Redesigning a minibinder against a Fictibacillus D-alanyl-D-alanine dipeptidase

The target is D-alanyl-D-alanine dipeptidase from Fictibacillus.

Target sequence: MSEMHNLDSNTPSAPQQEPLISLTGVSLRVEVYPFYYHNHLPGSENDCFLRNGTVEKLINAAEQLPPGLKLVVLDGWRSYETQLAIYETIKKDLEDQQLTPEEMQIEISKYVAIPTRDLMKPSPHLTGGAVDLTLANDQGWIDMGTGFDDFTEKAQLEWYERKASLSPQEKTIRDYRRLLRQVMENAGFVSNSEEWWHYDYGNKRWANATGGSILYYGIER

Starting minibinder, 64 residues: MERMLEMLEKMRRMLRILRRRMRNSPPGGNSEDMEELREAYEILLALYKRMKEEYREAKEEERQ

All structures here are computed, and every statement about binding comes from a prediction of the interface, not a measurement.

The first variant is p.Lys52Ser, in the binder's second helix. The starting design, which serves as the parent, cannot be placed reliably on the target, so Lys52 has no partner we can name. This swap is likely a setback. The placement stays uncertain with serine, so contacts cannot explain the drop, and the parent is kept.

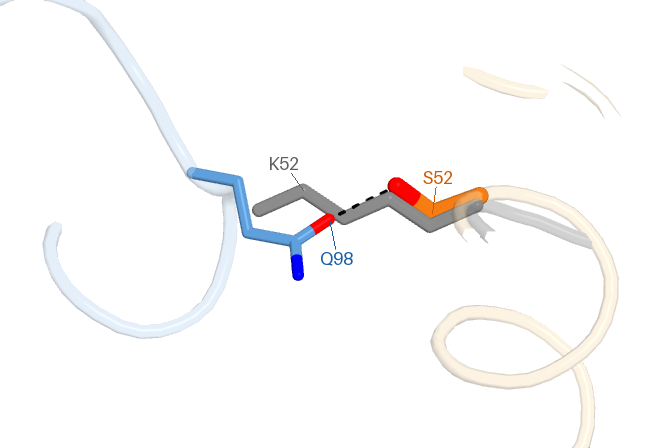
The p.Lys52Ser site near target Gln98, with the old side chain in gray, the new one in orange and target residues in blue. These views use one predicted model apiece and draw its polar contacts as dashes; some don't hold up in repeat predictions, and the text doesn't count them.

Next, p.Arg20Glu reverses a charge in the first helix, where the arginine likewise has no assignable contacts. The substitution is predicted to reduce affinity for the target. The model still finds no dependable docking, which leaves the cause open. Arg20 stays.

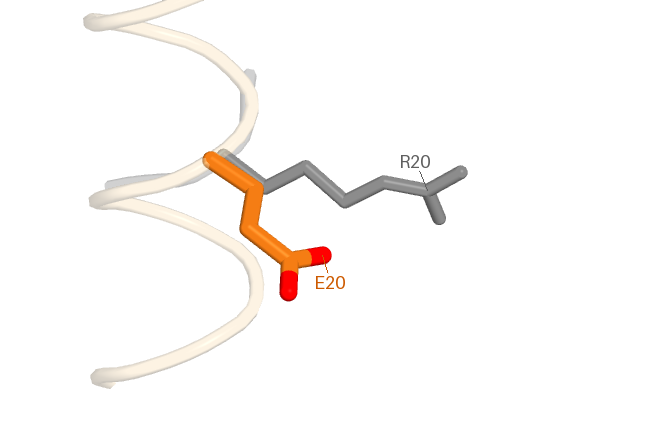
The p.Arg20Glu site, with no target residue close enough to draw.

Another reversal, p.Lys49Asp, falls in the second helix, again with no known partner for the old residue. It weakens predicted binding and is dropped. Aspartate is generally a poor helix former, which might contribute, but there is no trustworthy interface to inspect.

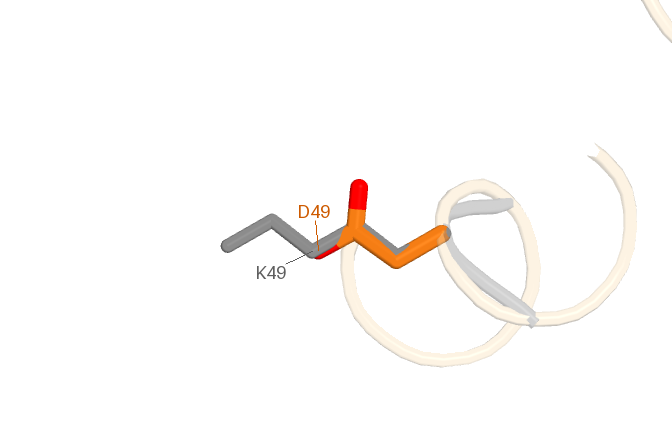
The p.Lys49Asp site, with no target residue in range.

One turn earlier, p.Leu45His puts a polar ring in place of a leucine whose contacts are also undefined. This is likely a step backward. The variant's position on the target is too uncertain to say why, and the starting design remains the parent.

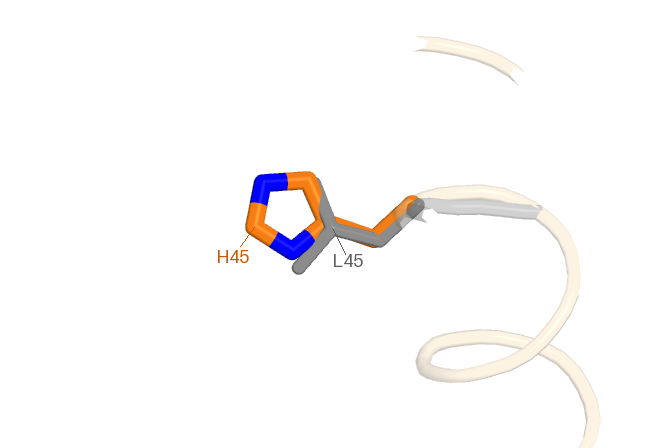
The p.Leu45His site, with none of the target near enough to show.

In the first helix, p.Arg16Phe replaces an arginine of unknown contacts with an aromatic residue. The substitution greatly enhances predicted affinity. The binder now docks in a defined way, with Phe16 nestled against target Ile90, Asp93, Leu94, Tyr111 and Phe151. Four of those are hydrophobic or aromatic, so the likely reason is that a broad, flat ring covers this patch, where burying a charged arginine would be costly. This variant becomes the parent.

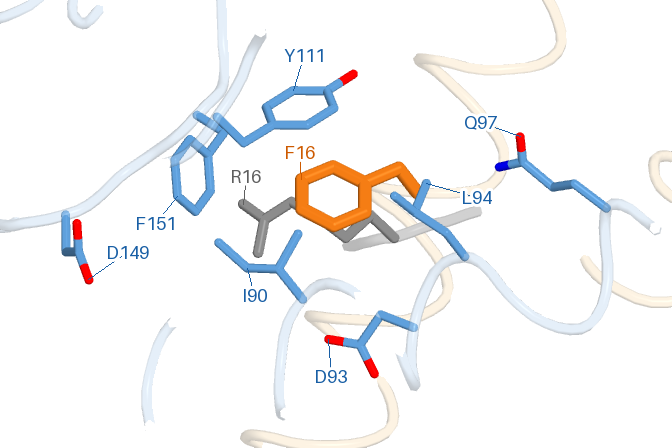
The p.Arg16Phe site among target Ile90, Asp93, Leu94, Tyr111 and Phe151.

The swap p.Pro27Phe sits in the loop between the binder's helices, where proline has no regular contact with the target. It leaves predicted binding about unchanged and is not kept. The phenylalanine finds no lasting partner either, and presumably a ring needs a surface to lie against before it can help.

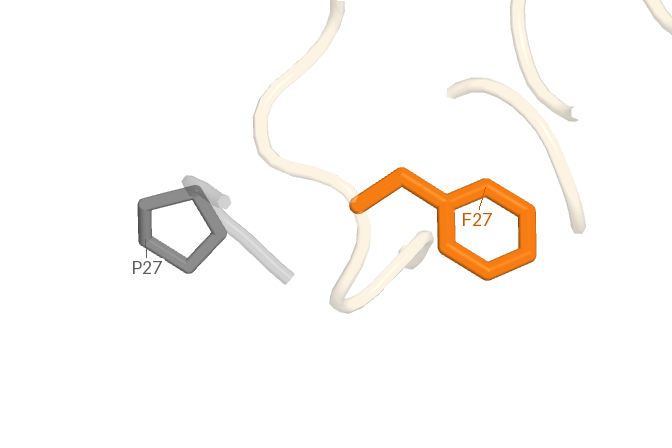
The p.Pro27Phe site, with no target residue nearby to draw.

The variant p.Leu8Val/p.Lys52Leu changes both helices. In the parent, Leu8 stays clear of the target, while Lys52 hydrogen bonds to the backbone of target Gln97 and Gln98. The pair is likely an improvement. Val8 also stays clear, and Leu52 only grazes the two glutamines, but contacts appear elsewhere: binder Arg12 and Arg56 each form a salt bridge with target Glu103, and Arg56 hydrogen bonds to the Gln98 backbone. Removing the lysine may let the arginines settle there, although neither swap is tested alone, so neither can take the credit. Both go into the new parent.

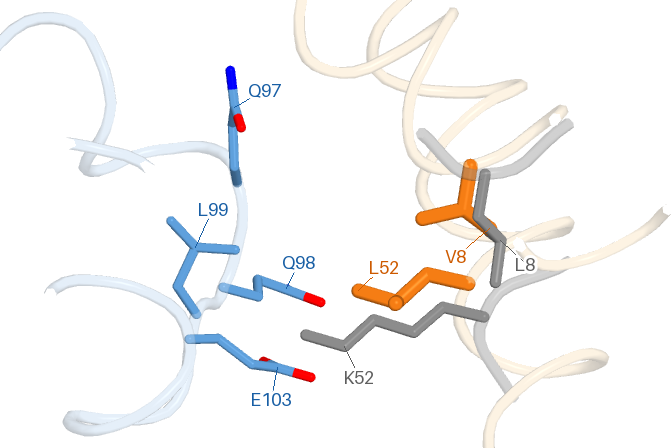
The p.Leu8Val/p.Lys52Leu variant, with target Gln97, Gln98, Leu99 and Glu103.

In p.Arg19Ala/p.Tyr41Trp, the first-helix arginine being replaced rests against target Asp93, and the second-helix tyrosine hydrogen bonds to target Asp96. These substitutions sharply reduce predicted affinity. Ala19 no longer reaches the target, Trp41 merely brushes Asp96, and the salt bridge from binder Arg12 to target Glu103 disappears as well. Alanine is probably too short, and tryptophan lacks the tyrosine hydroxyl, but the blame cannot be divided between them. The parent stands.

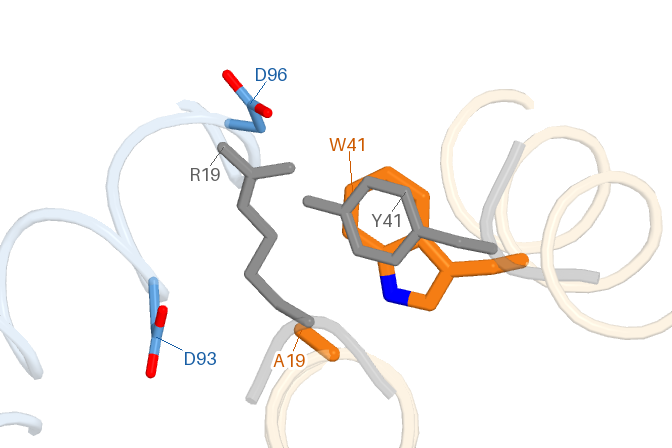
The p.Arg19Ala/p.Tyr41Trp variant, with target Asp93 and Asp96.

A conservative swap, p.Arg19Lys, changes the same residue lying against target Asp93. It leaves modelled binding essentially where it was. Lysine keeps that contact and adds salt bridges to target Glu95 and Asp96. Exposed salt bridges compete with water and often add little, which may be why these bring no gain. Either long, positive side chain seems to serve, and the parent keeps arginine.

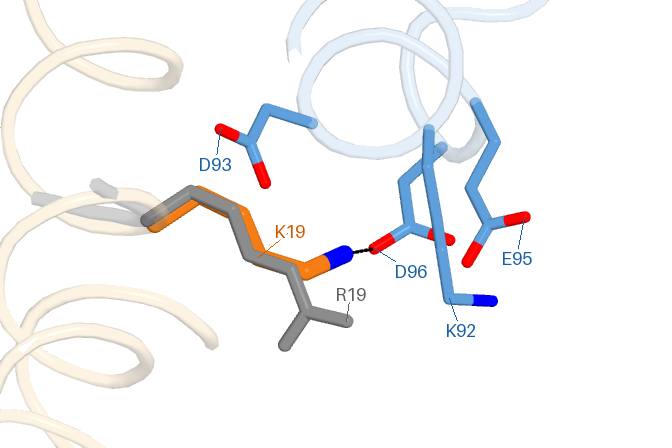
The p.Arg19Lys site, with target Lys92, Asp93, Glu95 and Asp96.

The variant p.Leu15Gln/p.Leu52Tyr replaces two lightly engaged leucines: Leu15 in the first helix skims target Gln97, and Leu52 skims Gln97 and Gln98. This is likely a major setback, and the binder loses its well-defined placement. Such slight contacts do not explain so large a drop. Glutamine might loosen the binder's own helix packing, or tyrosine might crowd the target, but the two are not separated. Both leucines stay.

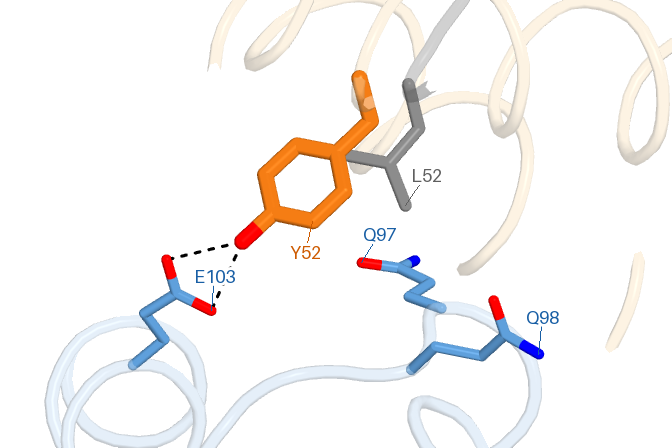
The p.Leu52Tyr site, with target Gln97, Gln98 and Glu103.

At the end of the first helix, p.Asn24Arg lengthens a residue with no consistent target contact. The substitution is predicted to be neutral for affinity. The arginine just reaches target Phe35, Phe148 and Asp149, apparently too lightly to matter, and it is not carried forward.

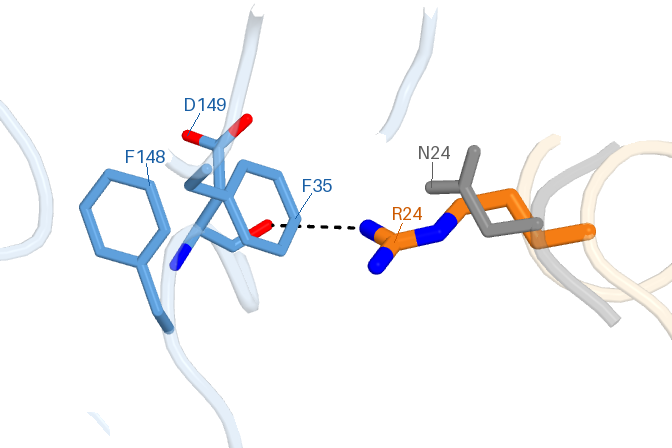
The p.Asn24Arg site, with target Phe35, Phe148 and Asp149.

The pair p.Phe16Ile/p.Arg23Leu alters two first-helix contacts. Phe16 covers the target patch around Ile90, Leu94, Tyr111 and Phe151, while Arg23 leans on target Thr89 and forms a salt bridge with Asp93. Together the swaps greatly weaken predicted binding, and no reliable docking remains. Isoleucine is hydrophobic but smaller and branched near the backbone, so it may fail to cover the patch, and leucine cannot pair with an aspartate. Either or both could be responsible. The parent is unchanged.

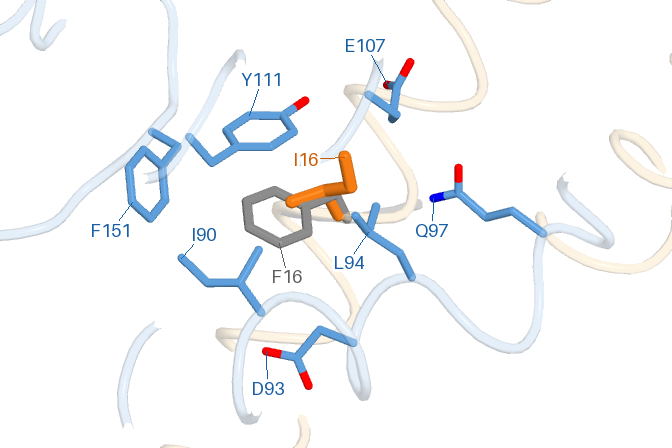
The p.Phe16Ile site, with target Ile90, Asp93, Leu94, Tyr111 and Phe151.

In p.Arg19Lys/p.Ala46Gly, the arginine against target Asp93 is changed along with a second-helix alanine that does not engage the target. This is likely a wash. Lys19 again lies against Asp93, this time with a salt bridge to Asp96, and Gly46 makes no regular contact. Since lysine alone is also neutral, the glycine appears tolerated despite its tendency to loosen helices. Neither swap is kept.

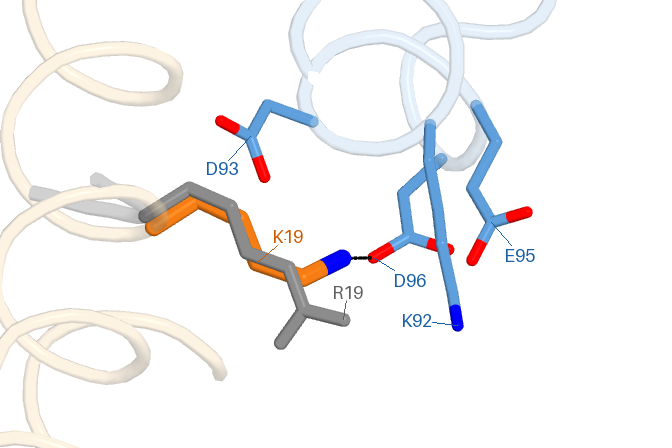
The p.Arg19Lys site in this double variant, with target Lys92, Asp93, Glu95 and Asp96.

The loop swap p.Pro27Phe returns, now on the parent carrying Val8 and Leu52, where Pro27 still has no persistent target partner. The substitution is neutral with respect to predicted affinity. As before, the ring stays off the target, which suggests this position lies outside the interface, and proline is retained.

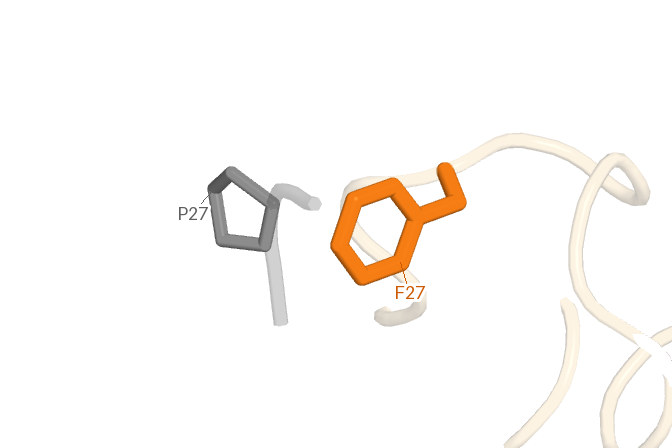
The p.Pro27Phe site on this parent, with no target residue within drawing range.

In the second helix, p.Leu47Glu adds a negative charge where leucine makes no sustained contact with the target. It leaves predicted binding about the same. The glutamate does not engage the target either, which probably spares it from repulsion by the acidic residues there. The parent is kept.

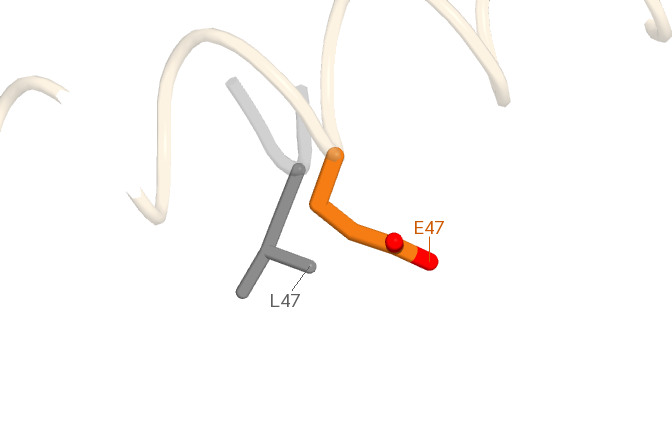
The p.Leu47Glu site, with no target residue close enough to appear.

The best design overall is therefore p.Leu8Val/p.Arg16Phe/p.Lys52Leu, which has a confidently modelled interface and is predicted to bind far better than the start.

Its sequence: MERMLEMVEKMRRMLFILRRRMRNSPPGGNSEDMEELREAYEILLALYKRMLEEYREAKEEERQ

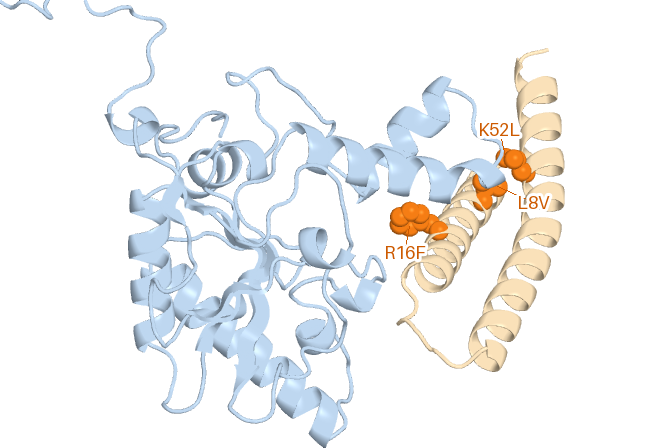
The final complex, with the target in pale blue, the binder in pale orange and the side chains that differ from the start as orange spheres.

The predictions favor, above all, an aromatic ring at binder position 16, set against target Ile90, Leu94, Tyr111 and Phe151. Phenylalanine there is the only swap shown to bring a large predicted gain by itself. Beside it, binder Ile17 rests on target Thr152, and Arg13 hydrogen bonds to the Phe151 backbone.

Around that patch the target is acidic, and the models favor long, positive side chains. Binder Arg20 pairs with target Asp93 and Asp149, Arg23 with Asp93, and Arg12 and Arg56 with Glu103, while position 19 accepts arginine or lysine. The second helix follows target Asp96 to Gln98: Tyr41 hydrogen bonds to Asp96, Leu45 lies against it, Tyr48 bonds to the Gln97 backbone, and Lys49 rests on Gln98. Leucine at 52 is favored in combination with valine at 8.

The predictions argue against acidic residues at 20 and 49, histidine at 45 and serine at 52, though those were tried only before the binder had a defined docking. They also disfavor the combinations Ala19 with Trp41, Gln15 with Tyr52, and Ile16 with Leu23. The swaps tried at 24, 27, 46 and 47, at or beyond the edge of the interface, offer no predicted gain.